The starting design is a nanobody that sits against a DUF6088 family protein from Bacteroides, touching it with all three CDR loops.

Target sequence: MGANSSYKAMYDIVEHAKEGTIFIPDDFTTCGTPDAVRSGLSRLCRNGKLCRFAKGIYYIPTYDKWDGTQREPSLDAIALKIAQRDNARVIPTGAYALNKLGLSTQSGGKE

Starting nanobody: QVQLVESGGGLVQPGRSLRLSCAASGYTISTRSMAWYRQAPGKQRELVASINSDGDTGYADSVKGRFTISRDNGKNTVYLQMNSLKPEDTAVYYCNVRPRDYWGQGTQVTVSS

Modelled complex:
């Protein structure tokens, strides 16, 4: 009953999400335990509701309107989703990040 | 649990029109791509028309300008308006919801002089 309730909640989330949506287990924390969520994602894939891109990364595929071929999400979309999961305080790139980490030497050093 | 029921087929003379319907149950189609396919005897099933969740449409070259796919999300139904029918359009027409490989039983369209 608990695993079936978790699956039904997850199914409802996926059914109402638009094609192209990327999911990770963190999107389903309100549906059940981590094990119930993992089992539910496996069921959704077996039932054809989701495709698995990689471990822990799932999506609703889109289709080319001209030839009907199935499409994966872009790598940029996946990277953004992962960054959001990691509570992305992305370290600023370039010279600012290097200065904050002490990895950039300035000319002449400190006097 | 997903059921697709096609209707509206029949026998018609060339140049006439038919409107096919595909009523879906057990699934809300508003967030998904839907498509019409057809299969003539001895031929492979071919894509005829598609419509995505944003309403963008695509058509096979053989039906462009004659067929129009549309959706009514409130009725959970997809339509295919087929104008200027030709004998070459004779086939069983199926609707399909994606990404599942569910098909209805089909509806026969026969265009014969």
């Amino acid at each position: 009953m608990g695993a079936n309730s978790s699956y039904k909640a997850m199914y409802d989330i996926v059914e109402h999400a638009k094609e192209g949506t990327i999911f990770i287990p963190d999107d389903f924390t309100t549906c059940g335990t981590p094990d119930a969520v993992r089992s539910g994602l496996s069921r959704l894939c077996r039932n054809g509701k989701l495709c698995r891109f990689a471990k822990g990364i799932y999506y609703i595929p889109t289709y080319d309107k001209w030839d009907g071929t199935q499409r994966e999400p872009s790598l940029d979309a996946i990277a953004l989703k992962i960054a959001q999961r990691d509570n992305a305080r992305v370290i600023p790139t370039g010279a600012y990040a290097l200065n904050k980490l002490g990895l950039s030497t300035q000319s002449g050093g400190k006097e | 649990q997903v059921q697709l029921v096609e209707s509206g087929g029949g026998l018609v003379q060339p140049g006439r029109s038919l409107r096919l319907s595909c009523a879906a149950s057990g699934y809300t189609i508003s967030t998904r791509s839907m498509a019409w396919y057809r299969q003539a005897p001895g031929k492979q099933r071919e894509l005829v028309a598609s419509i995505n969740s944003d309403g963008d449409t695509g058509y096979a070259d053989s039906v462009k300008g004659r067929f129009t796919i549309s959706r009514d999300n409130g009725k959970n139904t997809v339509y295919l308006q087929m104008n200027s029918l030709k004998p070459e359009d004779t086939a069983v027409y199926y609707c399909n919801v994606r990404p599942r490989d569910y098909w209805g039983q089909g509806t026969q369209v026969t265009v014969s002089s």

Residues are numbered sequentially along each chain, not by an antibody scheme. CDR1 lies along the target's Val14 to Glu19, where a helix runs into a loop. CDR2 reaches target Lys18, Glu19 and Lys65, and CDR3 rests on target Asn47, Lys49, Pro61 and Tyr63. All structures and binding effects here are computed, and only experiments could confirm them.

Each variant is built on the template, the best design so far, and compared with it. Replacements are always in the nanobody.

## Variant 1

In CDR2, Ser53 hydrogen-bonds to target Glu19, and Asp54 forms a salt bridge with target Lys18. What does Ser53→Gly/Asp54→Leu do?

Prediction: The pair is expected to reduce affinity sharply, and no reliable pose emerges. Losing both a hydroxyl and a charge probably leaves these charged target residues poorly partnered.

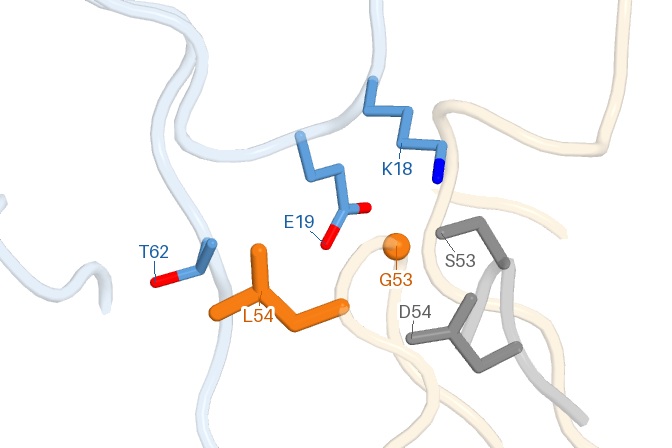
Ser53→Gly/Asp54→Leu near target Lys18, Glu19 and Thr62, with old side chains gray, new ones orange and target residues blue. Each close-up shows one of several predicted models, with close polar atoms joined by dashes; the description keeps to bonds found in a majority of the models.

## Variant 2

In CDR1, Gly26 makes no lasting target contact, while Ser33 hydrogen-bonds to target Glu19 through backbone and side chain. How does Gly26→Trp/Ser33→Lys fare?

Prediction: It scores far below the template, with no dependable placement. Lysine complements glutamate in charge but may be too long here; the bulky tryptophan could also be responsible.

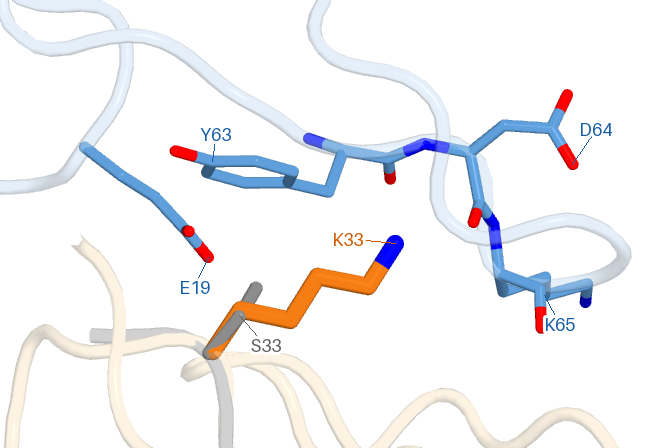
Ser33→Lys, overlaid on the template's pose, near target Glu19, Tyr63, Asp64 and Lys65.

## Variant 3

Asn52 in CDR2 only grazes target Glu19, which Ser53 hydrogen-bonds. What follows from Asn52→Tyr/Ser53→His?

Prediction: This is expected to be a much weaker binder, and its position is uncertain. Two rings may crowd the site where small polar groups surround Glu19.

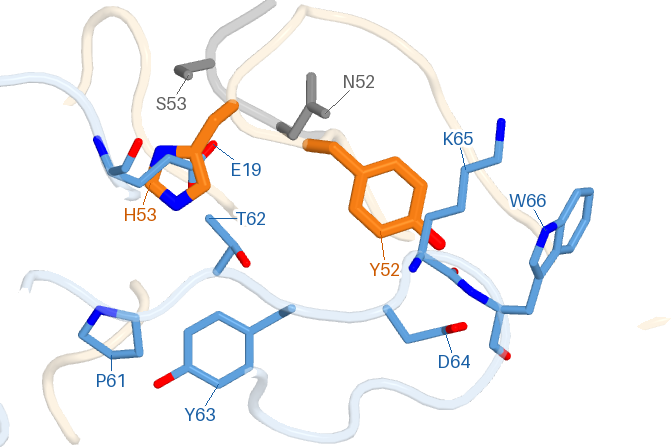
Asn52→Tyr/Ser53→His, overlaid on the template's pose, near target Glu19 and Pro61 through Trp66.

## Variant 4

Tyr27 in CDR1 rests against target Glu15, and Pro99 in CDR3 against target Pro61 and Tyr63. What is the effect of Tyr27→Phe/Pro99→Phe?

Prediction: Predicted binding is improved, and this becomes the template. Phe99 spreads over target Lys49, Leu50, Cys51, Ile60, Pro61 and Tyr63, with a backbone hydrogen bond to Tyr63. Phe27 only brushes Glu15. Elsewhere, nanobody Arg100 gains a salt bridge to Glu15, while nanobody Thr31 loses its hydrogen bond to that residue's backbone. Filling a largely nonpolar patch plausibly explains the gain, though the replacements are not separated here.

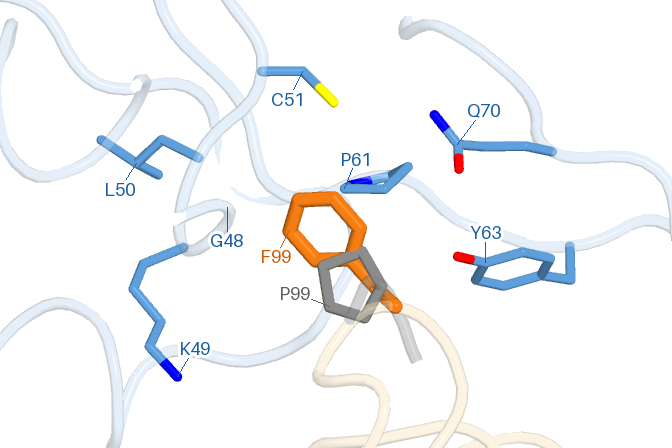
Pro99→Phe among target Lys49, Leu50, Cys51, Pro61 and Tyr63.

## Variant 5

Phe27 lightly touches target Glu15. Arg100 pairs with that glutamate but also lies against the like-charged target Lys49. How does Phe27→Asp/Arg100→Tyr compare?

Prediction: It scores far below the template and finds no convincing pose. Any relief of repulsion from Lys49 seems outweighed by removing Glu15's positive partner and putting an acid nearby.

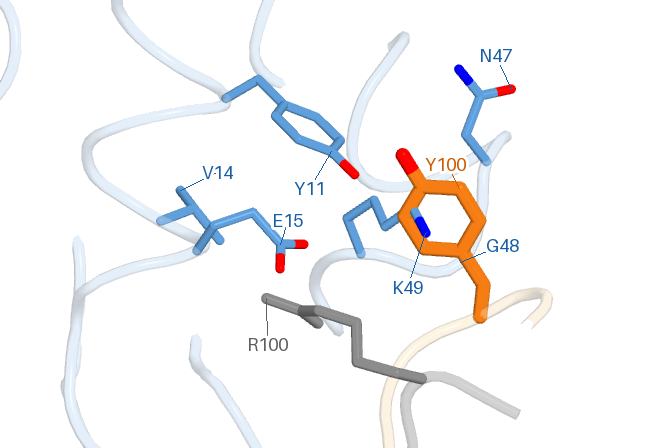
Arg100→Tyr, overlaid on the template's pose, near target Tyr11, Val14, Glu15 and Lys49.

## Variant 6

Ser50 in CDR2 now just skims target Lys65, and Arg100 still bridges to target Glu15. What does Ser50→Leu/Arg100→Val bring?

Prediction: A large drop in affinity is expected, with no trustworthy pose. Valine cannot keep the salt bridge, although leucine's added bulk might also interfere.

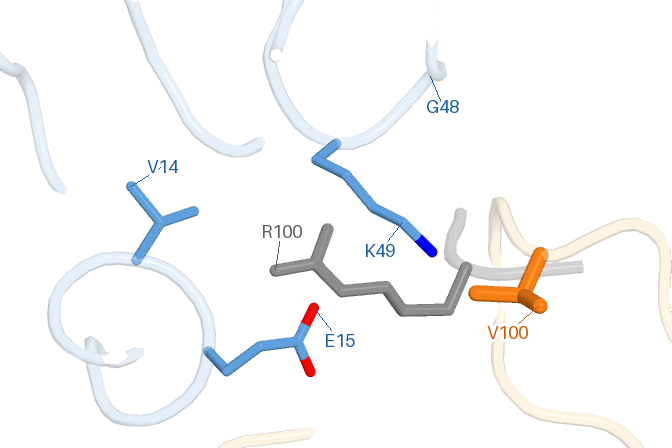
Arg100→Val, overlaid on the template's pose, near target Val14, Glu15, Gly48 and Lys49.

## Variant 7

Phe99 covers the patch around target Ile60, while Tyr102 in CDR3 glances off target Tyr11, Glu15 and Lys49. What happens with Phe99→Leu/Tyr102→Phe?

Prediction: Predicted binding is reduced. Leu99 reaches only target Lys49 and Pro61, Phe102 has no persistent contact, and nanobody Arg100 stops packing against Lys49. The shrunken contact around CDR3 is the likely cause.

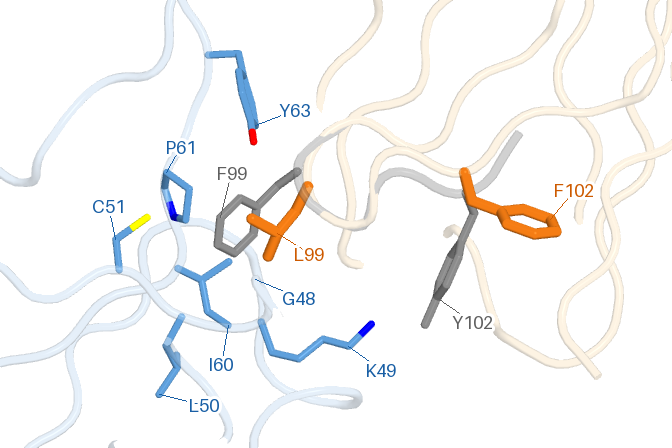
Phe99→Leu/Tyr102→Phe near target Lys49, Cys51, Ile60, Pro61 and Tyr63.

## Variant 8

In the template, Phe99 stretches from target Lys49 to Tyr63. What does Phe99→Leu do alone?

Prediction: It is expected to be a weaker binder. Leucine again touches only Lys49 and Pro61, giving up Leu50, Cys51, Ile60 and Tyr63, and a new contact between nanobody Arg98 and target Gly68 does not compensate. Hydrophobicity alone seems insufficient: the patch appears to suit the breadth of a ring.

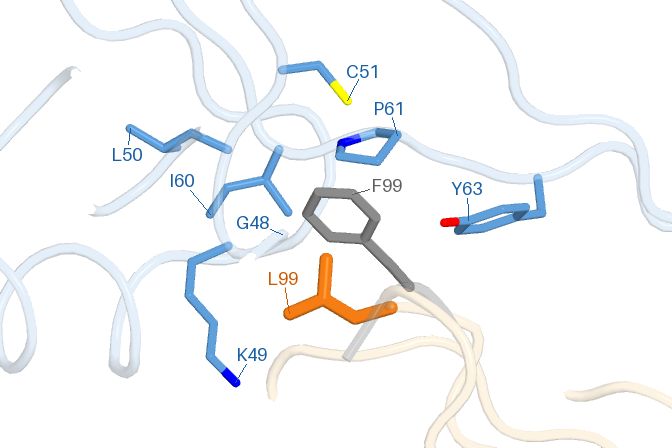
Phe99→Leu beside target Lys49, Leu50, Cys51, Ile60, Pro61 and Tyr63.

## Variant 9

Gly58 in CDR2 has no side chain and scarcely meets target Lys65. How does Gly58→Met affect the design?

Prediction: It is expected to enhance affinity and is carried forward. Met58 packs against Lys65. A lysine has a long hydrocarbon stem beneath its charge, and flexible, nonpolar methionine probably settles along it.

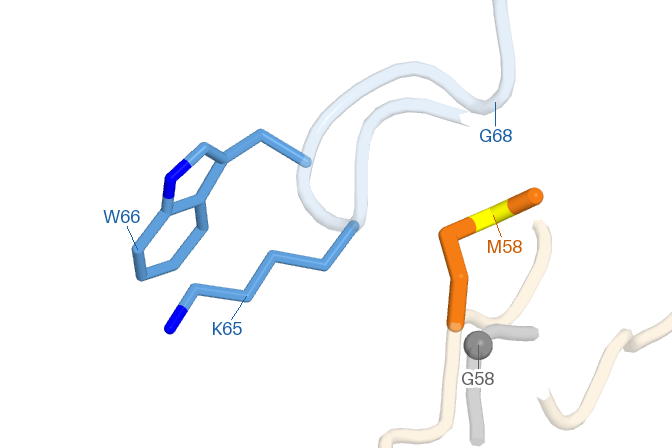
Gly58→Met near target Lys65, Trp66 and Gly68.

## Variant 10

Phe27 makes only slight contact with target Glu15, as does Thr57 in CDR2 with target Lys65. Where does Phe27→Tyr/Thr57→Ser rank?

Prediction: It scores above the template and takes its place. The restored Tyr27 hydrogen-bonds to Glu15, while Ser57 remains at the fringe of Lys65. The tyrosine hydroxyl offers the more visible explanation, but serine's share cannot be separated.

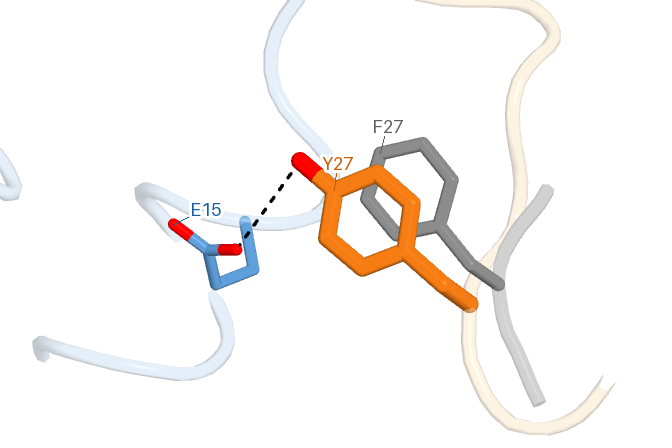
Phe27→Tyr beside target Glu15.

## Variant 11

Ser33 hydrogen-bonds to target Glu19 and now also touches target Tyr63; Ser57 brushes target Lys65. What comes of Ser33→Lys/Ser57→Asp?

Prediction: Predicted binding is greatly reduced, and the pose is unresolved. Both new charges look complementary to the target, yet fit may matter more. As in variant 2, lysine could be too large for position 33, though it is again not tested alone.

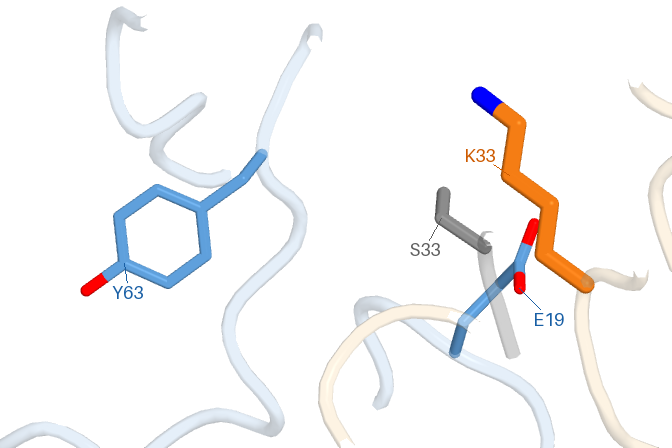
Ser33→Lys near target Glu19 and Tyr63.

## Variant 12

Arg32 in CDR1 hydrogen-bonds to the backbone of target Val14 and Ala17, pairs with Glu15 and lies on Ile60. Arg100 also pairs with Glu15 and bonds to target Lys49's backbone. How does Arg32→Tyr/Arg100→Leu perform?

Prediction: Much weaker binding is expected, without a credible pose. Removing both arginines probably dismantles the polar network at the end of the target helix.

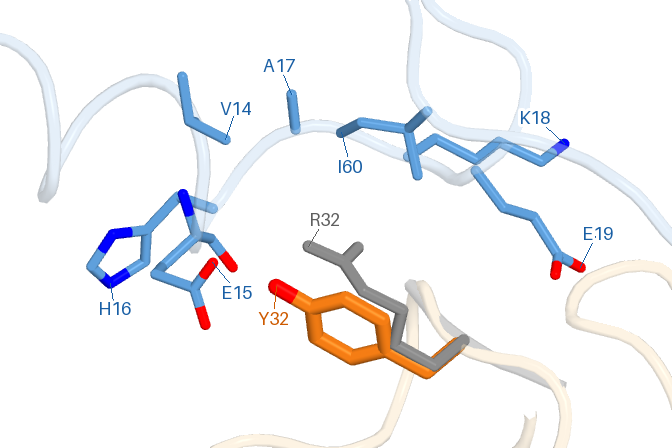
Arg32→Tyr, overlaid on the template's pose, near target Val14 through Glu19 and Ile60.

## Variant 13

Ser57 sits at the edge of the interface, just within reach of target Lys65. What does Ser57→Phe change?

Prediction: The variant scores far below the template. Phe57 makes no sustained target contact, and losing so faint a touch does not explain a drop this large.

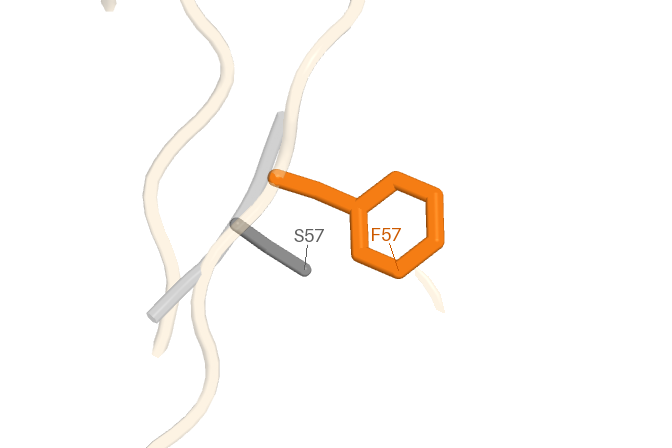
Ser57→Phe, with no target residue close enough to be drawn.

## Variant 14

Thr31 in CDR1 lies against target Ala17 and Lys18 and bonds backbone to backbone with Glu19. Arg98 in CDR3 rests on target Tyr63 and hydrogen-bonds to Gly68's backbone. What about Thr31→Tyr/Arg98→Val?

Prediction: Affinity is expected to fall steeply, and no pose is well supported. Tyrosine may push the closely paired backbones apart, while valine lacks arginine's reach and hydrogen-bond donors.

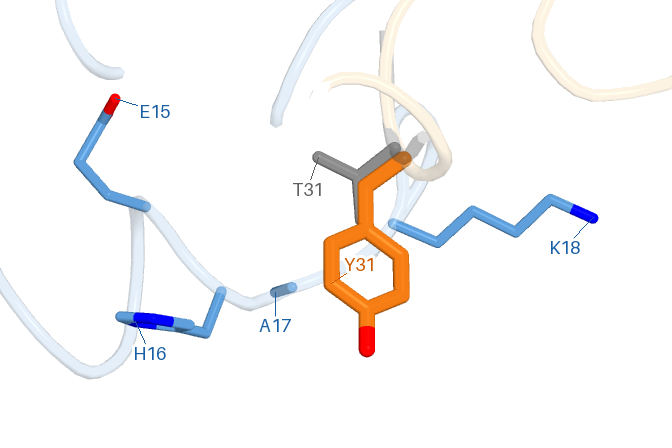
Thr31→Tyr near target Glu15, His16, Ala17 and Lys18.

## Variant 15

Asp54 retains its salt bridge with target Lys18. What is the result of Asp54→Val?

Prediction: This single replacement is expected to give a far weaker binder, with no reliable placement. Valine is similar in size but uncharged, which points to the salt bridge as important. The same loss could account for variant 1.

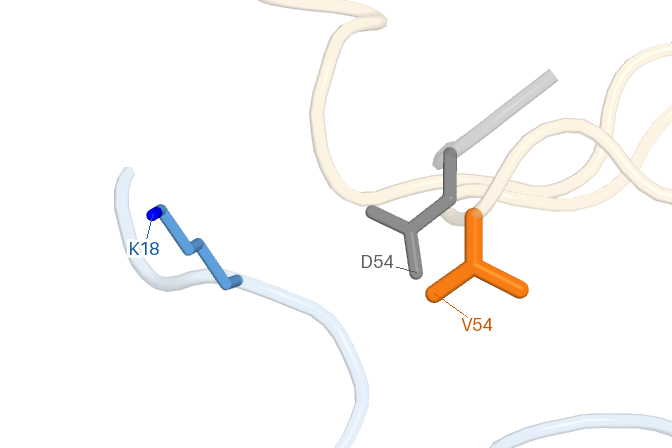
Asp54→Val beside target Lys18.

## Variant 16

Tyr27 hydrogen-bonds to target Glu15, and Arg32 engages both that glutamate and the nearby target backbone. How does Tyr27→Arg/Arg32→Tyr, which swaps them, score?

Prediction: It falls far below the template, its pose uncertain. Net charge is preserved, so placement seems to matter: an arginine at 27 is unlikely to reproduce the bonds to target Val14 and Ala17.

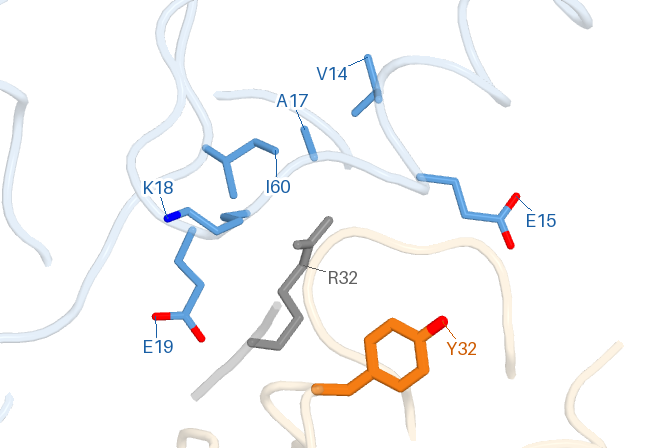
Arg32→Tyr near target Val14, Glu15, Ala17, Lys18, Glu19 and Ile60.

## Variant 17

Asp56 in CDR2 packs against target Lys65. What does Asp56→Tyr do there?

Prediction: Predicted binding drops sharply, and no dependable pose remains. The ring may be too bulky, or the acid's attraction to the lysine may be missed.

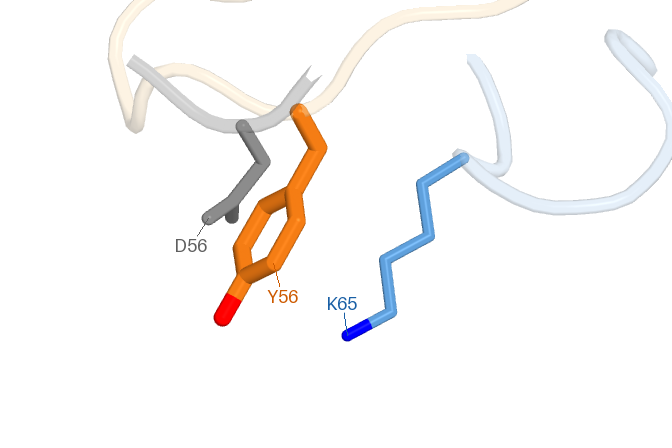
Asp56→Tyr beside target Lys65.

## Variant 18

Tyr27 and Arg32 both make polar contacts with target Glu15, and Arg32 also rests on target Ile60. How does Tyr27→Met/Arg32→Met fare?

Prediction: It is expected to reduce affinity greatly, leaving the pose undefined. Methionine can mimic arginine's stem but not its charged, hydrogen-bonding tip, and it also lacks tyrosine's hydroxyl.

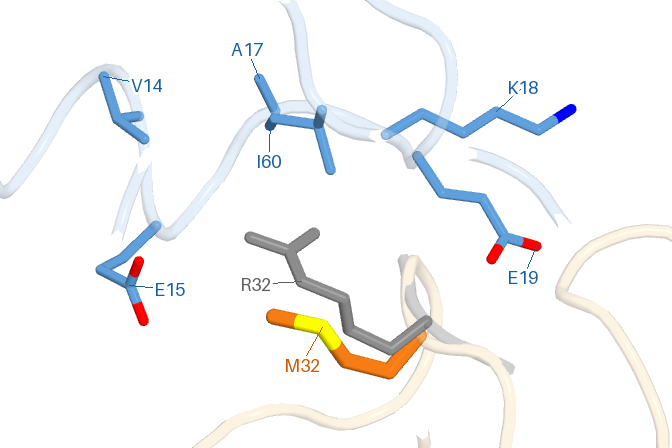
Arg32→Met, overlaid on the template's pose, near target Val14, Glu15, Ala17, Glu19 and Ile60.

## Variant 19

With Asp56 lying against target Lys65, what is the effect of Asp56→Asn?

Prediction: The variant scores far below the template and has no convincing pose. Asparagine keeps nearly the same shape, so bulk cannot explain both replacements at this position. Loss of negative charge fits both, although the template shows no salt bridge here.

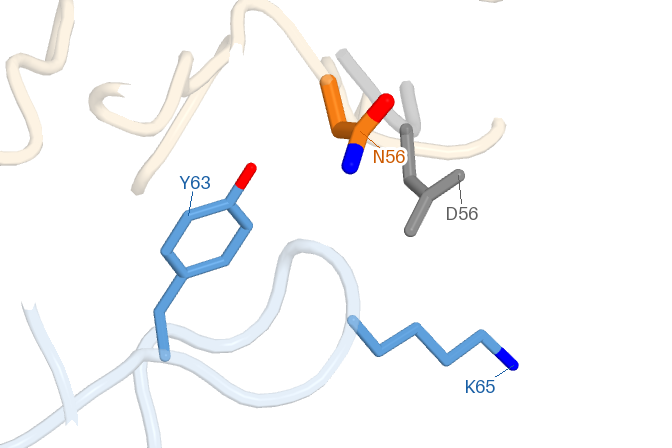
Asp56→Asn near target Tyr63 and Lys65.

## What the target favors

The best design is variant 10, which carries Thr57→Ser/Gly58→Met/Pro99→Phe relative to the start. It is expected to be a much stronger binder than the starting nanobody, although its modelled interface is only moderately certain.

Final nanobody: QVQLVESGGGLVQPGRSLRLSCAASGYTISTRSMAWYRQAPGKQRELVASINSDGDSMYADSVKGRFTISRDNGKNTVYLQMNSLKPEDTAVYYCNVRFRDYWGQGTQVTVSS

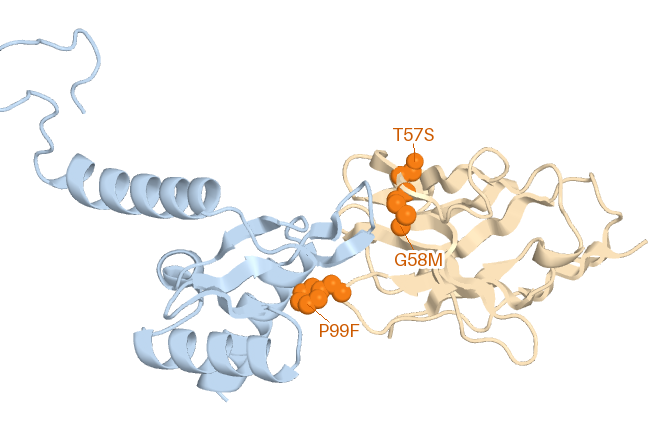
The final complex, with the target pale blue, the nanobody pale orange and side chains that differ from the start shown as orange spheres.

The predictions favor a polar grip on the target's Val14 to Glu19 stretch. Nanobody Arg32, Arg100 and Tyr27 converge on Glu15, small Ser33 and Ser53 hydrogen-bond to Glu19, compact Thr31 lies against the loop, and Asp54 pairs with Lys18. Of these, only Asp54 is replaced alone, so support for the others comes from contacts and paired replacements.

They also favor added packing at two sites. An aromatic ring at nanobody position 99 covers the patch around target Cys51, Ile60, Pro61 and Tyr63, with Arg98 alongside. Methionine at position 58 lies against target Lys65, Trp66 and Asp67, with an acid at 56 and a small residue at 57 nearby.

The changes to avoid, by these predictions, are neutralizing nanobody Asp54 or Asp56, shrinking Phe99 to leucine and putting phenylalanine at 57. Removing the interface arginines or enlarging the small residues near target Lys18 and Glu19 also looks unfavorable, even when the new charge appears complementary.